# Side-chain swaps in a minibinder against a bdelloid Knr4/Smi1-like protein

The starting design is a helical minibinder of 69 residues that rests mainly by its third helix on the target, a Knr4/Smi1-like domain-containing protein from Bdelloidea.

Target sequence: MSVSGSFVRIESWLSKNAPNILGQLNKPISSIDELDKVEKMLDAKLPPSVREAYTFHNGESPESKGLFGGWRWLPLNEIIQWNDEQKNNVQKHHFIDFKPSFMIPLLISTISMNDLRYVETSDDNGQEETPVIEWNHEQPARDVKYGSFANYLSTFAERLELGEYILDADNPDKACGLILKK

Starting binder: MKTQEEKDEEIIDEVAEMLRKALDNGSEEGFKETAKFIKESSEGNPKLKRKLNQLFMLFYSIFWYRRSQ

In silico complex, binder last:
Amino acid sequence: MSVSGSFVRIESWLSKNAPNILGQLNKPISSIDELDKVEKMLDAKLPPSVREAYTFHNGESPESKGLFGGWRWLPLNEIIQWNDEQKNNVQKHHFIDFKPSFMIPLLISTISMNDLRYVETSDDNGQEETPVIEWNHEQPARDVKYGSFANYLSTFAERLELGEYILDADNPDKACGLILKK
Amino acid sequence: MKTQEEKDEEIIDEVAEMLRKALDNGSEEGFKETAKFIKESSEGNPKLKRKLNQLFMLFYSIFWYRRSQ
């Protein structure tokens, strides 16, 4: 399913079932130029579905509990901040030729604040989709969760429509998060 | 007397040494030991925990990258 089709489904579900979460999605980026600048700063290419997704929303607000069941989708500036911090670590620890943008974080856990879902950089022309991989700080592994960000979005849309996610009862009247039922 | 910042920096240095050793030896077990040490040494200190996990991710991504070549 297309990125745009997935957002139509997600936003329709959110408008009916979780309008406060819908309100935590940022506005789209102002132009495609913003993506080109980010890619220059990363010295890396975002996969096509990732680029397309940011044309619908620039991630989620810092206060969001995470649209994707406790995973907060990062705005572009937070991706750049993460990358800058890793560049500093590369320099400090003498990995001069290693580019930390090999891993491009897209989501952070709002529960732990230490777990990530990231994509690997695309090919030189930005045409290759790459997998969505989960970093679990307590059990580190290369844990592939989805074949692409497009697949992530379409799977999430389907799971919402199947009733697999519910609002977290601990804070139902504010920017509460979604949790998996059970 | 050491400040909290000085104590945290000592832990960061120790983790970096553990990660360097795990990377140089190609030791997935060394990374597992370091993950346990990070959990224990950063308990109750979320700022330190975040810094240590970012550092861990860097070394582990290099470890994985070298294995995939």

On binder helix 3, Met57 lies against target Trp82, Leu116 and Trp135, while Leu58 meets target Asn89, Val90 and Phe98. From helix 1, Arg20 reaches target His93 and Phe95, and Glu9 pairs with target Lys92. Helix 2 touches the target loop bearing Glu138 and Pro140.

All structures are computed rather than measured, and every binding outcome is a prediction drawn from a modeled interface score. Each trial alters the baseline, meaning the best binder so far.

## 1. Glu14Lys, Asn53Tyr, Gln54Met

Together, Glu14Lys, Asn53Tyr and Gln54Met score above the starting design and form the new baseline. Tyr53 keeps the contact with target His137 and adds Asn114. Met54 trades a hydrogen bond to target Glu85 for packing against Trp82, Glu85 and Gln86, while position 14 has no stable contact before or after. Binder Arg50 gains a salt bridge to target Glu85 as helix 2 loses contacts. Broader packing may explain the gain, but no swap is isolated.

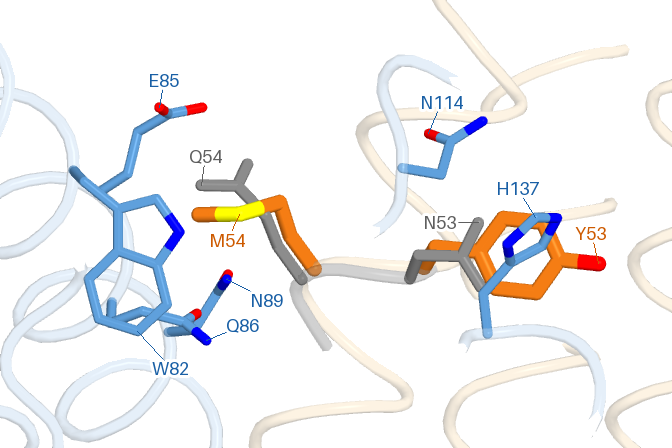
Gln54Met and Asn53Tyr near target Trp82, Glu85 and His137, with old side chains gray, new ones orange and target residues blue. Here and below, any dashes link polar atoms that lie close in one sampled model; a bond that most other predictions lack is treated as absent in the text.

## 2. Tyr53Gly, Met54Arg, Ile62Val

Combining Tyr53Gly, Met54Arg and Ile62Val is predicted to diminish binding, so the baseline stands. Gly53 loses target His137 and only grazes Asn114. Arg54 forms a salt bridge with target Glu85 but stops packing against Gln86, and Val62 keeps the isoleucine's partners. Removing the ring plausibly costs more than the new charge pair returns.

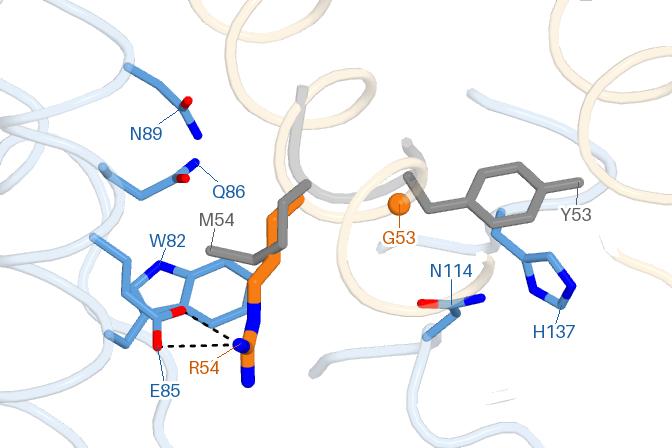
Met54Arg and Tyr53Gly beside target Glu85, Gln86, Asn114 and His137.

## 3. Ala16Leu, Arg50His, Leu58Tyr

With Ala16Leu, Arg50His and Leu58Tyr, the design scores far below the baseline and is dropped. Leu16 settles against target His93, and His50 replaces the salt bridge with hydrogen bonds to target Glu85 and Asn114. Tyr58 bonds to the backbone of target Phe98 but leaves Asn89, while binder Leu23 and Ile62 lose target Phe95. A bulky ring at 58 and the missing charge at 50 could both contribute.

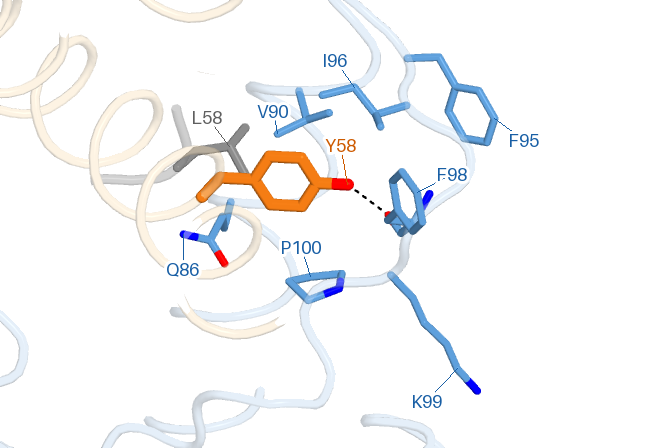
Leu58Tyr among target Gln86, Val90, Phe95 and Phe98.

## 4. Ala16His, Phe59Thr, Tyr60Phe

The variant carrying Ala16His, Phe59Thr and Tyr60Phe is far inferior by the score and is set aside. His16 gains a hydrogen bond to target His93, which the short Thr59 no longer reaches. Phe60 retains ring packing but, lacking a hydroxyl, loses the hydrogen bond to the backbone of target Pro140. These losses may outweigh the added bond.

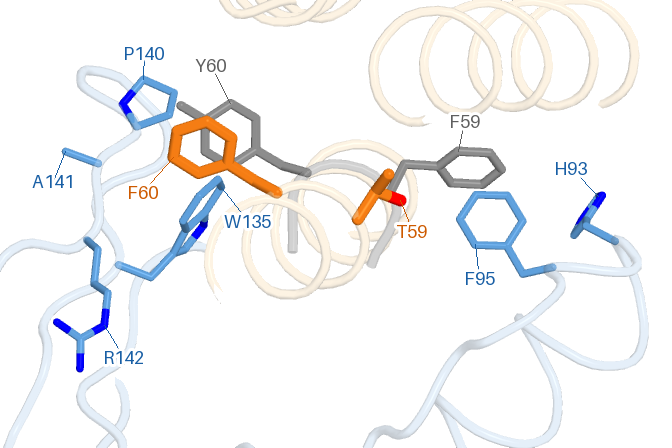
Tyr60Phe and Phe59Thr with target His93, Phe95, Trp135 and Pro140.

## 5. Ala16Gly

Ala16Gly scores about level with the baseline, which keeps its alanine. Either residue only brushes target His93, suggesting that the methyl group adds little to the interface.

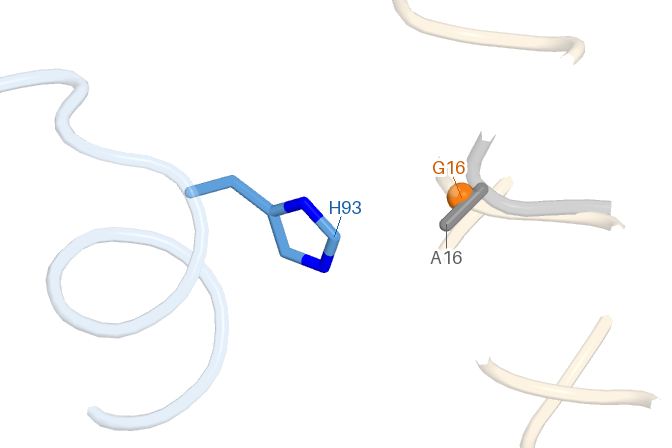
Ala16Gly opposite target His93.

## 6. Leu58Ile

The single swap Leu58Ile is predicted to diminish binding sharply, and leucine stays. Ile58 keeps target Phe98 but exchanges Asn89 and Val90 for Gln86. The binder shifts on the target, and its Met54 loses packing with target Glu85 and a backbone hydrogen bond to Gln86. Since these side chains are equal in size, shape is the likely cause: isoleucine branches closer to the backbone and may not fit the same space.

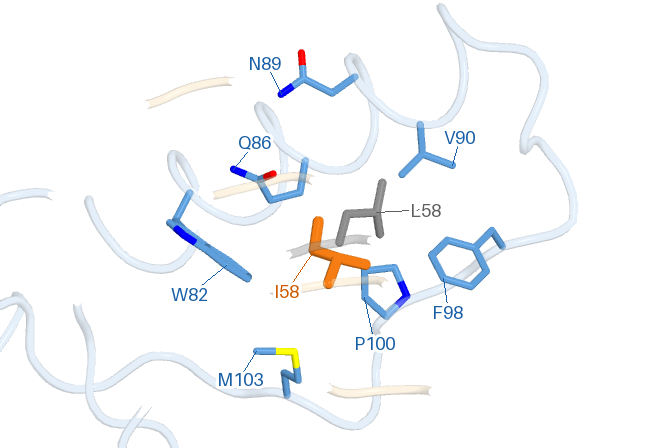
Leu58Ile amid target Gln86, Asn89, Val90 and Phe98.

## 7. Arg50Glu

Arg50Glu scores below the baseline and is not retained. The salt bridge to target Glu85 disappears, leaving Glu50 in marginal contact with target Asn114, and binder Arg20 comes off target Phe95. A positive side chain appears better suited to this acidic neighbor.

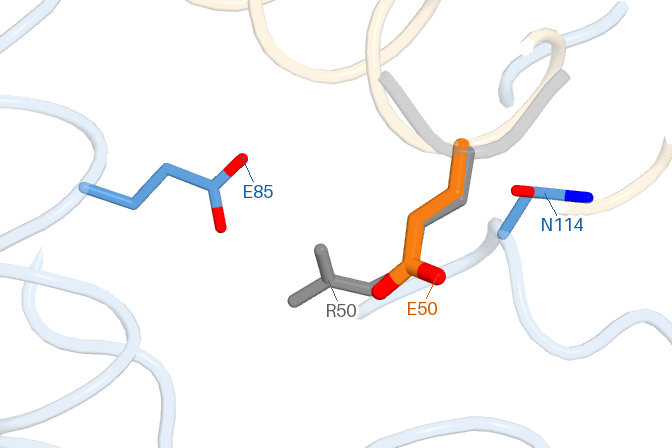
Arg50Glu near target Glu85 and Asn114.

## 8. Arg20Phe

Arg20Phe proves greatly inferior by the score, so arginine remains. Arg20 both donates a hydrogen bond to the backbone of target His93 and lies against Phe95, whereas Phe20 finds no lasting contact. Arginine's reach and polar tip probably matter more here than added hydrophobic surface.

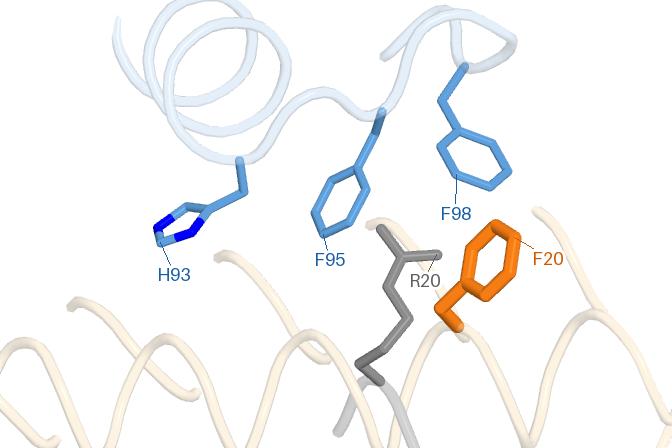
Arg20Phe with target His93, Phe95 and Phe98.

## 9. Met57Phe

Met57Phe is predicted to boost binding and enters the baseline. Both side chains contact target Trp82, Met103, Leu116, Tyr118 and Trp135, but a rigid ring may fill this aromatic-rich pocket better than flexible methionine. Elsewhere, binder Lys39 regains its salt bridge to target Glu138, Tyr60 moves from target Pro140 to a hydrogen bond with Tyr118, and Phe59 loses target His93.

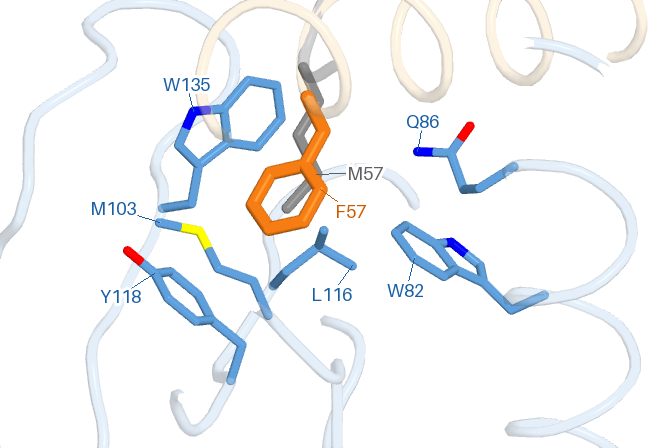
Met57Phe among target Trp82, Met103, Leu116, Tyr118 and Trp135.

## 10. Ala16Pro, Leu58Asn, Phe59Met

Ala16Pro, Leu58Asn and Phe59Met jointly score far below the baseline, and none is kept. Asn58 loses target Asn89 and Val90 and places a polar amide against Phe98. Pro16 contacts target His93, and Met59 still meets target Phe95. Reduced nonpolar packing at 58 and proline's tendency to disrupt helices are both plausible causes.

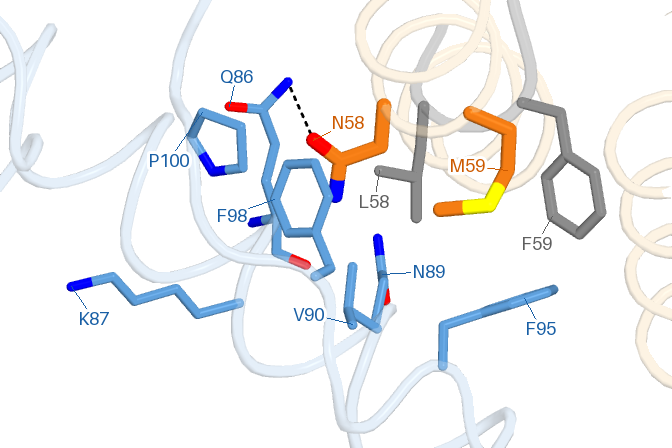
Leu58Asn and Phe59Met beside target Asn89, Val90, Phe95 and Phe98.

## 11. Phe56Ala, Ile62Val, Trp64Met

The design with Phe56Ala, Ile62Val and Trp64Met is superior by the score and becomes the baseline. Ala56 keeps target Trp135 but releases Pro140, which binder Phe31 and Ala35 now contact. Val62 still meets target Phe95 and Phe98, and Met64 still meets target Met103 and Arg142. Binder Leu58 adds target Phe95, although Tyr60 loses hydrogen bonds to target Tyr118 and Ala141. Smaller side chains may let helix 2 settle closer, but the credit cannot be divided among the swaps.

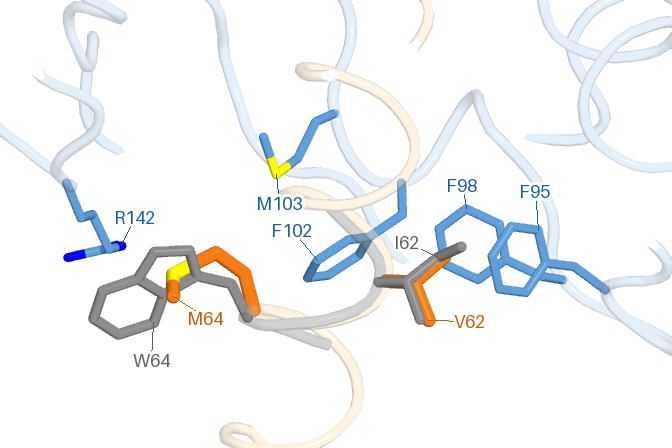
Trp64Met and Ile62Val with target Phe95, Phe98, Met103 and Arg142.

## 12. Lys49Ala, Tyr53Gly, Met54Arg

Introducing Lys49Ala, Tyr53Gly and Met54Arg is predicted to diminish binding, leaving the baseline unchanged. Position 49 stays peripheral. Gly53 gives up packing with target Asn114 and His137, and Arg54 gains a salt bridge to target Glu85 while packing less widely. The resemblance to trial 2 points to the shared swaps without separating them.

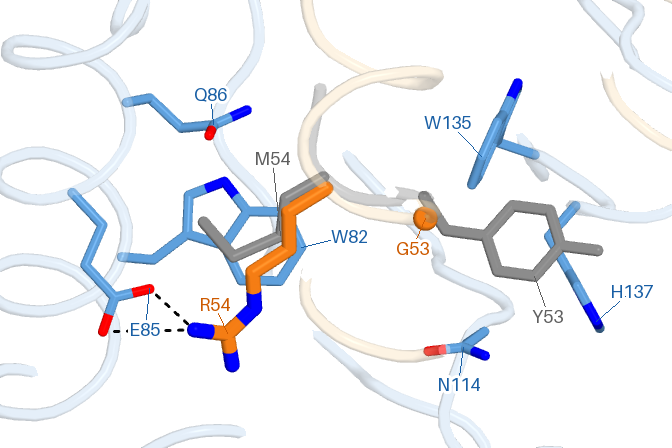
Met54Arg and Tyr53Gly near target Trp82, Glu85, Asn114 and His137.

## 13. Arg50Leu, Ser61Val, Val62Glu

Arg50Leu, Ser61Val and Val62Glu yield a design that is inferior by the score and is discarded. Val61 adds target Pro100, but Leu50 cannot pair with target Glu85. Glu62 bonds to the backbone of target Lys99 and leaves Phe95, as do binder Arg20 and Leu23. Uncovering that ring and breaking the salt bridge may each carry a cost.

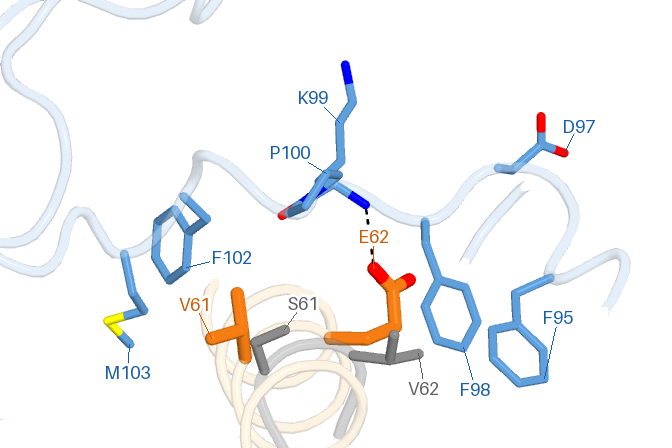
Ser61Val and Val62Glu beside target Phe95, Phe98, Lys99 and Pro100.

## 14. Arg20Leu, Phe57Tyr, Leu58Trp

The combination of Arg20Leu, Phe57Tyr and Leu58Trp scores below the baseline and goes no further. Leu20 loses the hydrogen bond to target His93. Tyr57 keeps most pocket contacts and bonds to the backbone of target Met103, while Trp58 trades target Asn89 and Phe95 for Gln86. The earlier single swaps make positions 20 and 58 the likelier sources of the decline, leaving the value of Tyr57 unresolved.

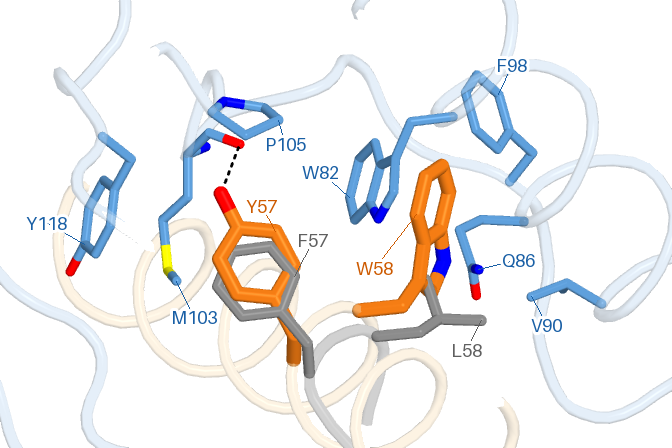
Phe57Tyr and Leu58Trp among target Trp82, Gln86, Phe98 and Met103.

## 15. Met54Arg, Phe57Leu, Ser61Asp

Met54Arg, Phe57Leu and Ser61Asp together are predicted to diminish binding greatly and are not adopted. Leu57 retains target Trp82 and Trp135 but loses Met103, Pro105, Leu116 and Tyr118. Asp61 sets a charge against nonpolar target Phe98 and Met103, and Arg54 again pairs with target Glu85. An underfilled pocket and a carboxylate shielded from water could both explain the result.

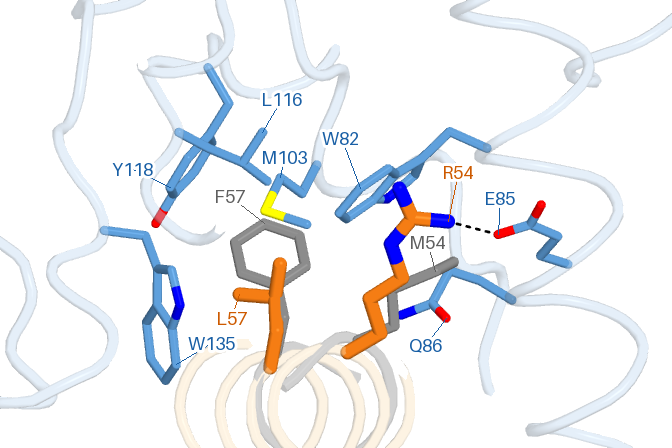
Phe57Leu and Met54Arg with target Trp82, Glu85, Leu116, Tyr118 and Trp135.

## The final design

The best design overall comes from trial 11. It carries Glu14Lys, Asn53Tyr, Gln54Met, Phe56Ala, Met57Phe, Ile62Val and Trp64Met, scores far above the start, and has a confidently predicted interface.

Final binder: MKTQEEKDEEIIDKVAEMLRKALDNGSEEGFKETAKFIKESSEGNPKLKRKLYMLAFLFYSVFMYRRSQ

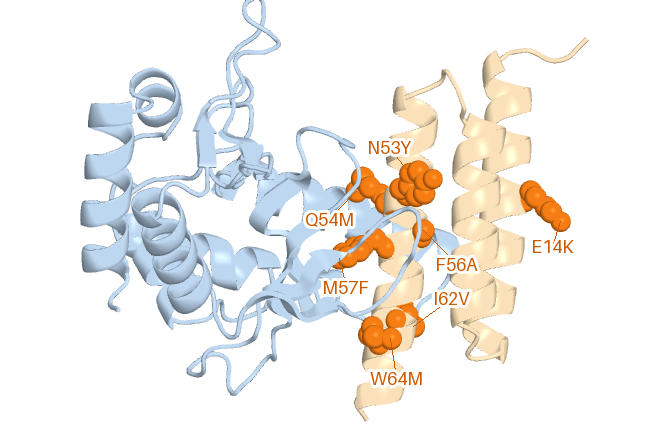
The final complex, with the target pale blue, the binder pale orange and side chains that differ from the start as orange spheres.

## What this target wants from a binder

The predictions favor a closely fitted hydrophobic face on binder helix 3. Single swaps give the clearest evidence: phenylalanine at 57 for the pocket around target Trp82 and Trp135, and leucine at 58 against target Asn89, Val90 and Phe98. They also support arginine at 20, reaching target His93 and Phe95, and at 50, pairing with target Glu85.

Grouped swaps more tentatively favor binder Tyr53 and Met54 for broad packing, along with keeping Phe59 and Tyr60. Smaller nonpolar residues are accommodated together at 56, 62 and 64.

The predictions disfavor reshaping binder Leu58, even to its isomer, replacing Arg20 with a hydrophobic residue, or reversing the charge at 50. With less certainty, they disfavor glycine at 53 combined with arginine at 54, leucine at 57, and acidic residues at 61 or 62. A new hydrogen bond or salt bridge is not expected to strengthen binding when it comes at the expense of the central packing.